The surface covered by the nanobody in this study belongs to an ASCH domain-containing protein and consists of β-strands bordered by helices and loops, with a mixture of aliphatic and charged side chains. All structures and outcomes described here come from computational prediction, and none has been tested experimentally.

Target sequence: MDKLFKMHTFNIDKKWLDLIKSGEKKSEIRRYYLPLEGKKVGLMNNDTDKIELIITIGIILDLKELEPEDLELIFEEAKIDEEFKKYYPCNYLYTIKKVETVH

Starting nanobody sequence: QVQLQESGGGSVQAGGSLRLSCVASGSDLSIFNVDWYRQAPGKQRELVAGILTRGVAGYGDFVKGRFTISRDNAKNTVYLQMDSLKPEDTAVYYCAAPRLLGVNNNLEYWGHGTQVTVSS

Computed backbone of the complex, before any changes:
Amino acid sequence: MDKLFKMHTFNIDKKWLDLIKSGEKKSEIRRYYLPLEGKKVGLMNNDTDKIELIITIGIILDLKELEPEDLELIFEEAKIDEEFKKYYPCNYLYTIKKVETVH
Amino acid sequence: QVQLQESGGGSVQAGGSLRLSCVASGSDLSIFNVDWYRQAPGKQRELVAGILTRGVAGYGDFVKGRFTISRDNAKNTVYLQMDSLKPEDTAVYYCAAPRLLGVNNNLEYWGHGTQVTVSS
């Protein structure tokens, strides 16, 4: 019997991973909705294919339903600049309530 | 140091409504995101709703528009309006004020909970 618990994983570039480690980046923006409210997610470094952080997801927001002034605050908290917004489909914001090392 | 206190719980029939309050003392709640959680006997706590410092709100998918979270920073209070209540909503409801400070530096304040019981 396999007793290992499977946890959802997000692939992420080192730049963003480092901002989450420091507490500066407090949310993650993704294209698709997954029902991860209150659940743990592993953050996998795209360069190493290793999970380096475990985060706990808070509320998840559908960004298409927000007013522009709210969106600016959301992007600031996610550390997303204008260049990224042009090329990445920013549909859902996954707020982060807790950040832990894998160990 | 922040202290949180829930109120407004009680017993209602299915289809009824309740409004929960989470009042903070010891600090200004306006600088915190605030979440509502619930926990039924034998189950893990689950996130019901959250509200960001600037008032943007989000909900767990099971809420389906039945609950509304709001904040009144002048009263240092966050509310959870619960409508169309179902027996499966029976749980202890907690408010929490998490503050993310970095890896393994997570601060989280919790209230003591308020019981909500929904009869069929």

Residues are numbered sequentially along each chain, rather than by an antibody scheme. Mutations always refer to the nanobody, and each design is compared with the baseline, the best design up to that point. The first baseline is the starting sequence, which has no reliably predicted position on the target.

## Design 1: G50E/R54K/V103P

Gly50 and Arg54 lie in the nanobody's CDR2 and Val103 in CDR3; none has assignable contacts. For predicted binding, G50E/R54K/V103P is neutral. The variant also lacks a reliable placement, and the baseline stays.

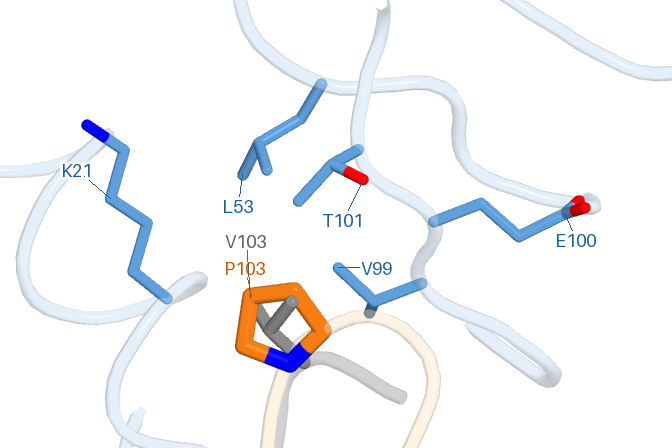
V103P near the target's Lys21, Val99 and Thr101, with the old side chain in gray, the new one in orange and target residues in blue. Dashes in these pictures mark polar contacts in a single prediction; the text counts only contacts that most of the models share.

## Design 2: S30G

S30G removes the side chain of Ser30 in CDR1, which has no established partner. Next to the baseline, the variant is predicted to bind about equally well. Its placement remains uncertain, and the mutation is not kept.

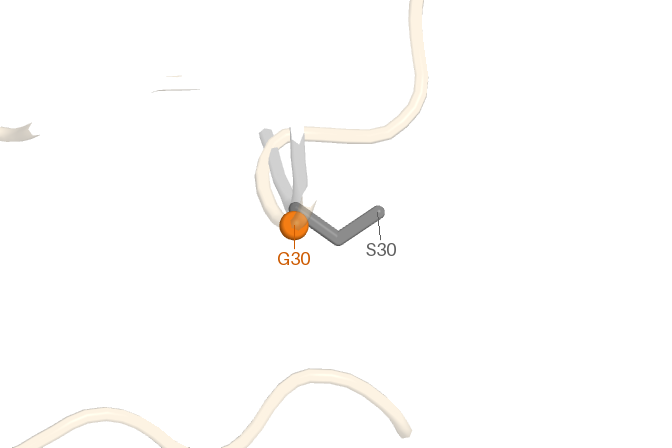
S30G, with no target residue near enough to be drawn.

## Design 3: N104I

N104I replaces a polar CDR3 residue, whose contacts are unresolved, with a branched hydrophobic one. With this mutation, predicted binding comes out weaker than for the baseline. Neither model is dependable enough to supply a reason, and Asn104 stays.

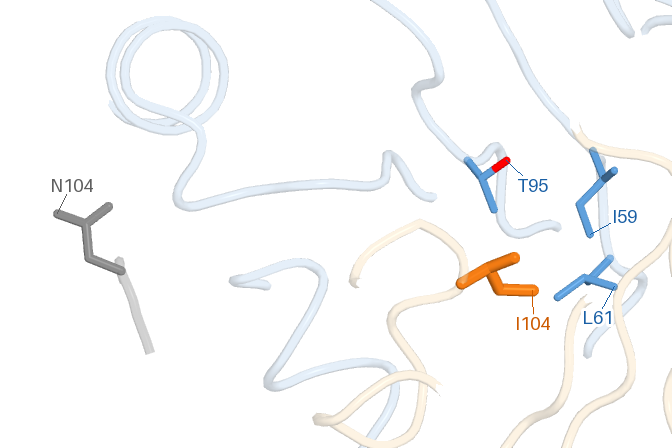
N104I with the target's Ile59, Leu61 and Thr95, the old binder superposed on the new pose.

## Design 4: G58E

G58E puts an acidic side chain in place of Gly58 in CDR2, which has no defined contacts. The mutation makes the nanobody a worse predicted binder and is discarded. The complex is still unresolved, leaving the cause unknown.

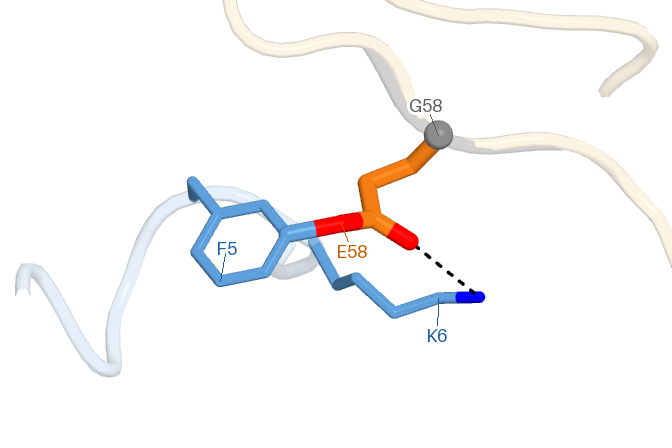
G58E with the target's Phe5 and Lys6, the old binder superposed on the new pose.

## Design 5: V103A

V103A shortens Val103 in CDR3, again a residue without assignable contacts. The variant's interface is predicted to bind better, and it becomes the baseline.

The nanobody now has a credible placement. Ala103 rests against the target's Lys21, and their backbones share a hydrogen bond. A small side chain may let the two main chains approach more easily.

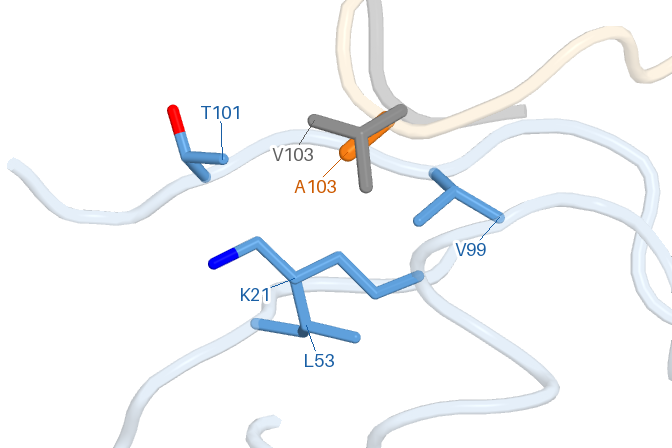
V103A with the target's Lys21, Leu53, Val99 and Thr101.

## Design 6: L100V

L100V alters Leu100 in CDR3, which makes a backbone hydrogen bond to the target's Lys26 and lies against that lysine and the strand residues Ile96, Lys97, Lys98 and Val99. The variant is predicted to engage the target far more strongly than the baseline and replaces it.

Val100 retains the hydrogen bond and the strand contacts but no longer packs against Lys26. Shorter and β-branched, valine may fit more comfortably beside the strand. The gain comes despite the loss of salt bridges from the nanobody's Arg54 and Glu108 to the target's Glu77 and Lys97, respectively. The nanobody's Asn106 also stops packing against the target's Val99, and its Arg99 approaches the like-charged Lys26. Local fit thus seems to outweigh these interactions.

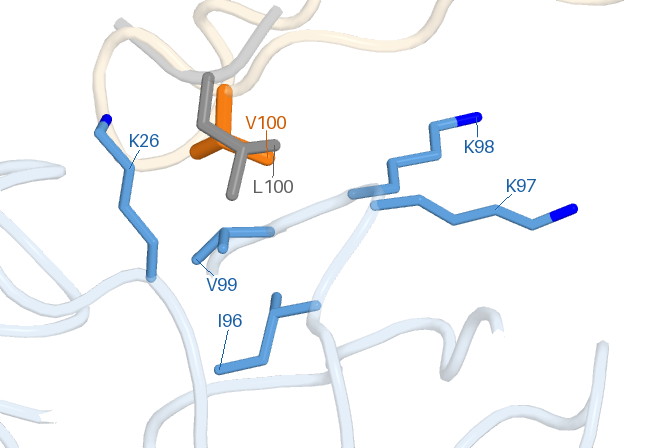
L100V with the target's Lys26 and Ile96 through Val99.

## Design 7: L52Q/G58A/N106L

In CDR2, Leu52 grazes the target's Leu61, Ile74, Glu77 and Thr95, and Gly58 grazes Ile59 and Leu61. In CDR3, Asn106 lies against the target's Lys98 and hydrogen-bonds to the backbone of Val99. For predicted binding, L52Q/G58A/N106L is severely detrimental and is rejected.

No reliable placement survives. Leucine cannot reproduce the asparagine's side-chain hydrogen bond, and glutamine brings polarity to a largely nonpolar patch, but the individual effects cannot be separated.

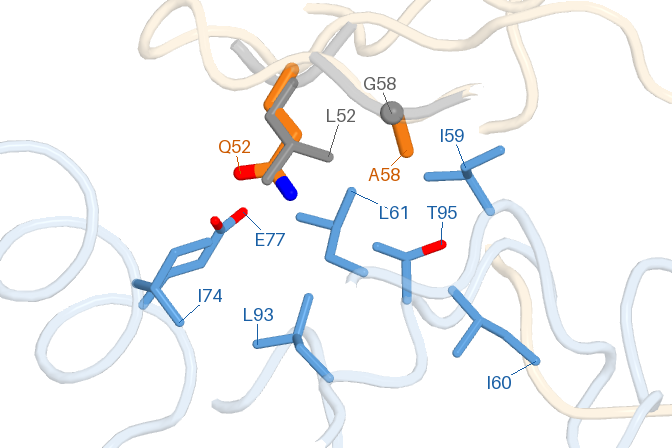
L52Q and G58A near the target's Ile59, Leu61, Ile74 and Thr95, the variant superposed on the earlier pose.

## Design 8: G50N

G50N adds a polar side chain at Gly50 in CDR2, which only brushes the target's Ile59. Next to the baseline, the variant is predicted to bind far worse and is dropped. Its position on the target becomes uncertain, perhaps because this arrangement leaves little room for a side chain there.

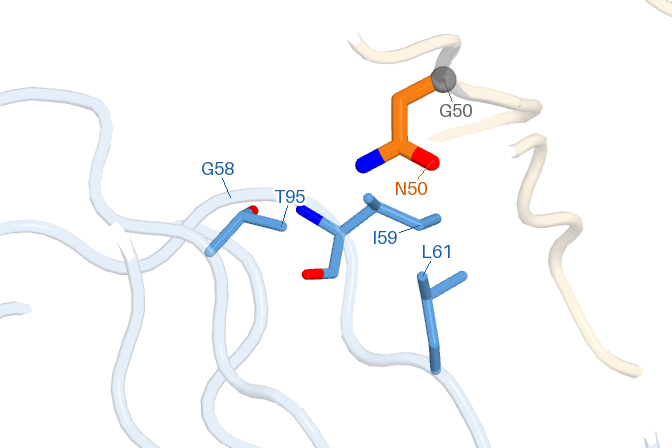
G50N near the target's Gly58, Ile59, Leu61 and Thr95, the variant superposed on the earlier pose.

## Design 9: N106I

N106I changes only Asn106, the CDR3 residue that contacts the target's Lys98 and hydrogen-bonds to the Val99 backbone. With this mutation, predicted binding comes out far weaker, so the baseline stands.

Ile106 still meets Lys98, but the hydrogen bond is gone. Elsewhere, the nanobody's Leu47, Leu52 and Val56 gain contacts with the target's Gly58, Ile59 and Leu61, respectively, while other packing and the salt bridge from its Arg54 to the target's Glu76 are lost. The amide probably helps align CDR3 on the strand, consistent with the outcome of the design containing Leu106.

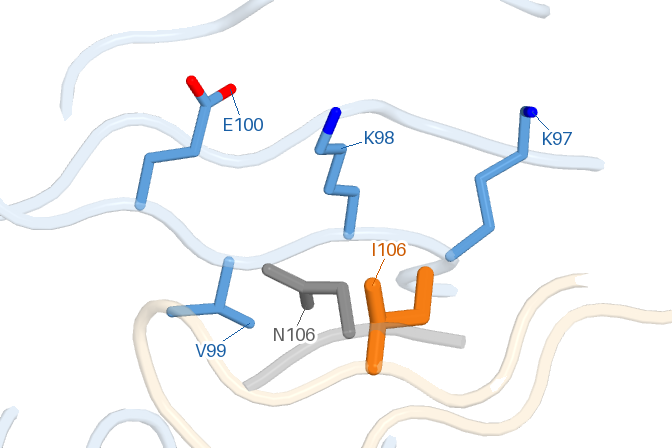
N106I with the target's Lys97, Lys98, Val99 and Glu100.

## Design 10: E108W

E108W replaces Glu108 in CDR3, which makes only marginal contact with the target's Lys97. The mutation makes the nanobody a much poorer predicted binder and is not retained. The model no longer settles on a placement. So slight an original contact does not explain this, although added bulk or lost charge attraction could contribute.

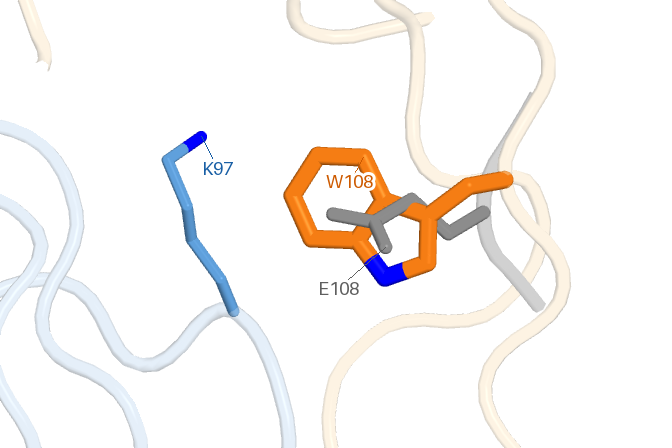
E108W with the target's Lys97.

## Design 11: L52F/A57G/V100A

Leu52 and Ala57 of CDR2 both skim the target around Leu61, while Val100 of CDR3 lies along Ile96 to Val99 and hydrogen-bonds to Lys26. The L52F/A57G/V100A interface is predicted to bind far worse, and the baseline is unchanged.

Phe52 packs broadly against the target's Ile59, Leu61, Ile74, Leu93 and Thr95, and Gly57 still skims Leu61, but Ala100 has no persistent contact. Among other shifts, the target's Lys97 trades its contacts with the nanobody's Tyr37 and Pro98 for a salt bridge with Asp35. Alanine may be too small to anchor CDR3, though its effect is not isolated.

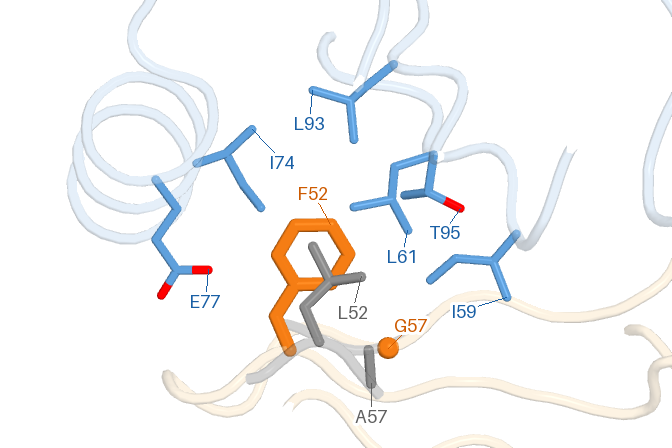
L52F and A57G with the target's Ile59, Leu61, Ile74, Leu93 and Thr95.

## Design 12: R54N/A57Y/G58V

All three mutations fall in CDR2. Arg54 lies against the target's Leu73 and forms a salt bridge with Glu76, while Ala57 and Gly58 lightly touch the strand around Leu61. The variant is predicted to engage the target far less strongly and is set aside.

It has no dependable placement. Enlarging two adjacent small residues may crowd the strand, but removal of the arginine could also matter.

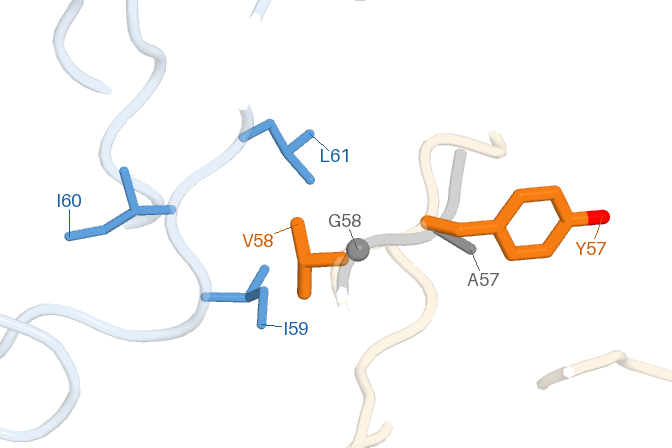
G58V and A57Y near the target's Ile59, Ile60 and Leu61, the variant superposed on the earlier pose.

## Design 13: V100H/G102L/N104I

These mutations lie in CDR3. Val100 sits on the target's strand, and Gly102 passes lightly over Lys21 to Gly23 and Val99. Asn104 pairs its backbone with that of the target's Val99, packs against Thr101 and hydrogen-bonds to both its backbone and side chain. For predicted binding, V100H/G102L/N104I is strongly detrimental and is not adopted.

The placement becomes unreliable. Crowding at positions 100 and 102 and loss of the Asn104 amide are all plausible causes.

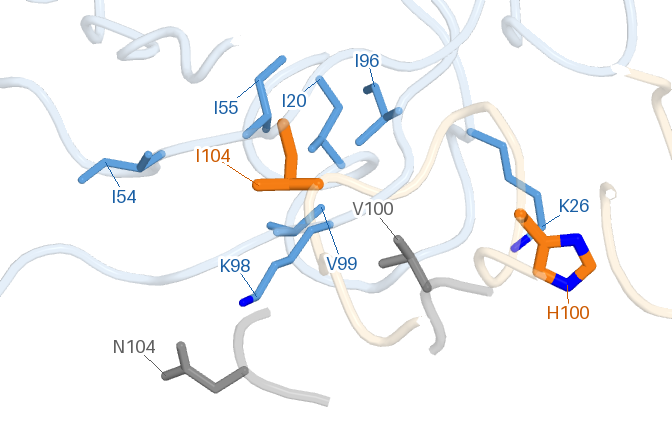
N104I and V100H near the target's Lys26, Ile96, Lys98 and Val99, the variant superposed on the earlier pose.

## Design 14: L52M

L52M gives a more flexible side chain to Leu52 in CDR2, which loosely borders the target's Leu61, Ile74, Glu77 and Thr95. Next to the baseline, the variant is predicted to bind about equally well, so leucine stays. Met52 packs against the target's Leu93 and Thr95, but this closer contact brings no evident advantage.

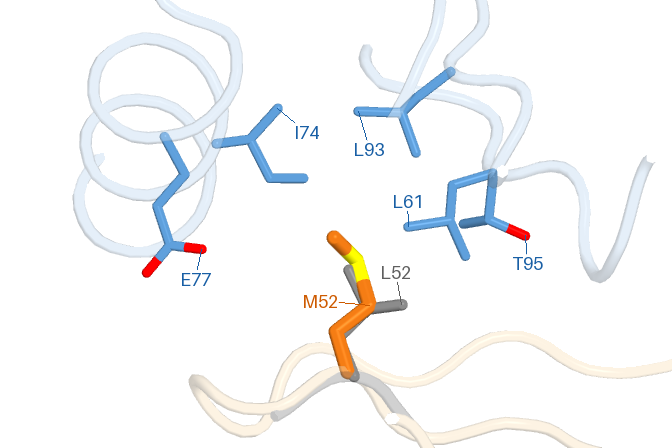
L52M with the target's Leu61, Ile74, Glu77, Leu93 and Thr95.

## Design 15: R54I/Y59I/P98Y

In CDR2, Arg54 contacts the target's Leu73 and pairs with Glu76, while Tyr59 just reaches the target's Ile59. Pro98 in CDR3 rests on the target's Lys97. With R54I/Y59I/P98Y, predicted binding comes out stronger, and all three mutations enter the baseline.

Ile54 gives up the salt bridge and packs against the target's helix at Leu73, Ile74 and Glu77. Tyr98 maintains contact with Lys97, whereas the nanobody's Ile59 has no lasting partner. The nanobody's Leu52 now packs against the target's Thr95, and its Arg99 is no longer close to Lys26. Better nonpolar coverage of the helix and reduced repulsion may both help, but no single mutation can be credited.

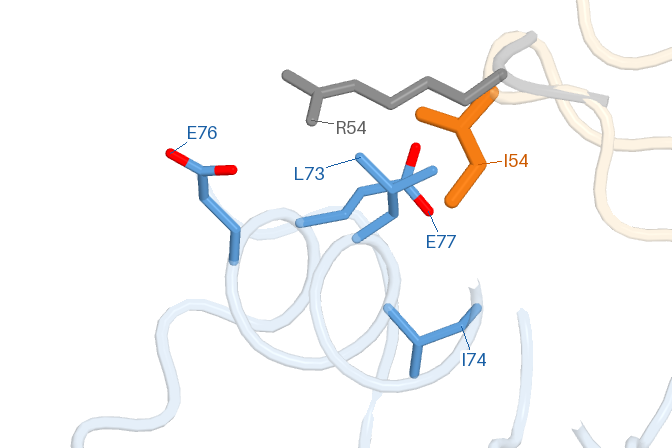
R54I with the target's Leu73, Ile74, Glu76 and Glu77.

## Design 16: L52I

L52I moves the side-chain branch of Leu52 in CDR2, which now lies against the target's Thr95. The mutation makes no appreciable difference to predicted binding and is not kept. Ile52 contacts the target's Ile59 instead, and the nanobody's Thr53 gains a hydrogen bond to Glu77. As with methionine, the site appears to accept a similarly sized nonpolar residue.

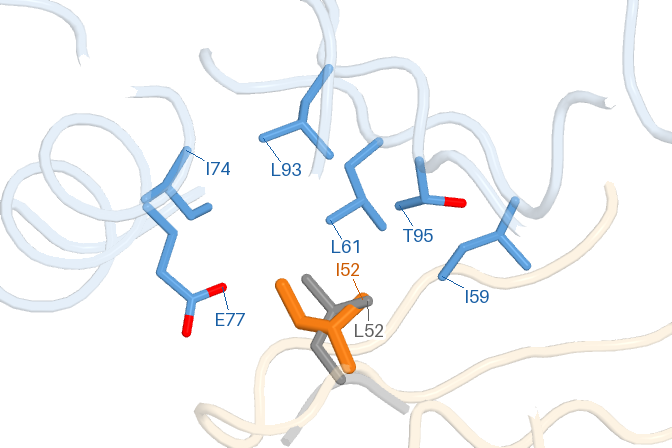
L52I with the target's Ile59, Leu61, Ile74, Glu77, Leu93 and Thr95.

## Final design and preferences of the target

The best design overall is design 15, which carries R54I/Y59I/P98Y/L100V/V103A. It is predicted to bind far better than the starting nanobody, with a confidently modelled interface.

Final nanobody sequence: QVQLQESGGGSVQAGGSLRLSCVASGSDLSIFNVDWYRQAPGKQRELVAGILTIGVAGIGDFVKGRFTISRDNAKNTVYLQMDSLKPEDTAVYYCAAYRVLGANNNLEYWGHGTQVTVSS

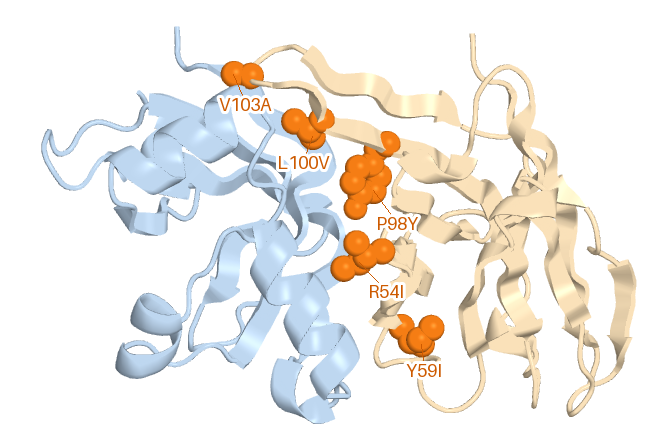
The final complex, with the target in pale blue, the nanobody in pale orange and side chains that differ from the start as orange spheres.

The predictions favor a CDR3 fitted closely to the target's strand from Lys97 to Thr101. The best-supported choices are a compact valine at position 100, a small alanine at 103 against the target's Lys21, and asparagine at 106 to hydrogen-bond to the strand backbone. Asn104 adds further hydrogen bonds, and Tyr98 and the framework's Tyr37 both engage the target's Lys97.

In CDR2, the models favor aliphatic side chains, with Ile54 and Val56 covering the target's helical patch around Asp70, Leu73 and Ile74, although neither was tested alone. Leucine, methionine and isoleucine serve comparably at 52. From the framework, Leu47 rests on the target's Glu37 and Ile59, and Lys64 pairs with Glu65.

The predictions argue against hydrophobic replacements for Asn104 or Asn106, asparagine at 50, tryptophan at 108 and, less certainly, larger residues at 57, 58 or 102. They favor close fit and hydrogen bonding along the target's strand over simply adding nonpolar contact or preserving every salt bridge.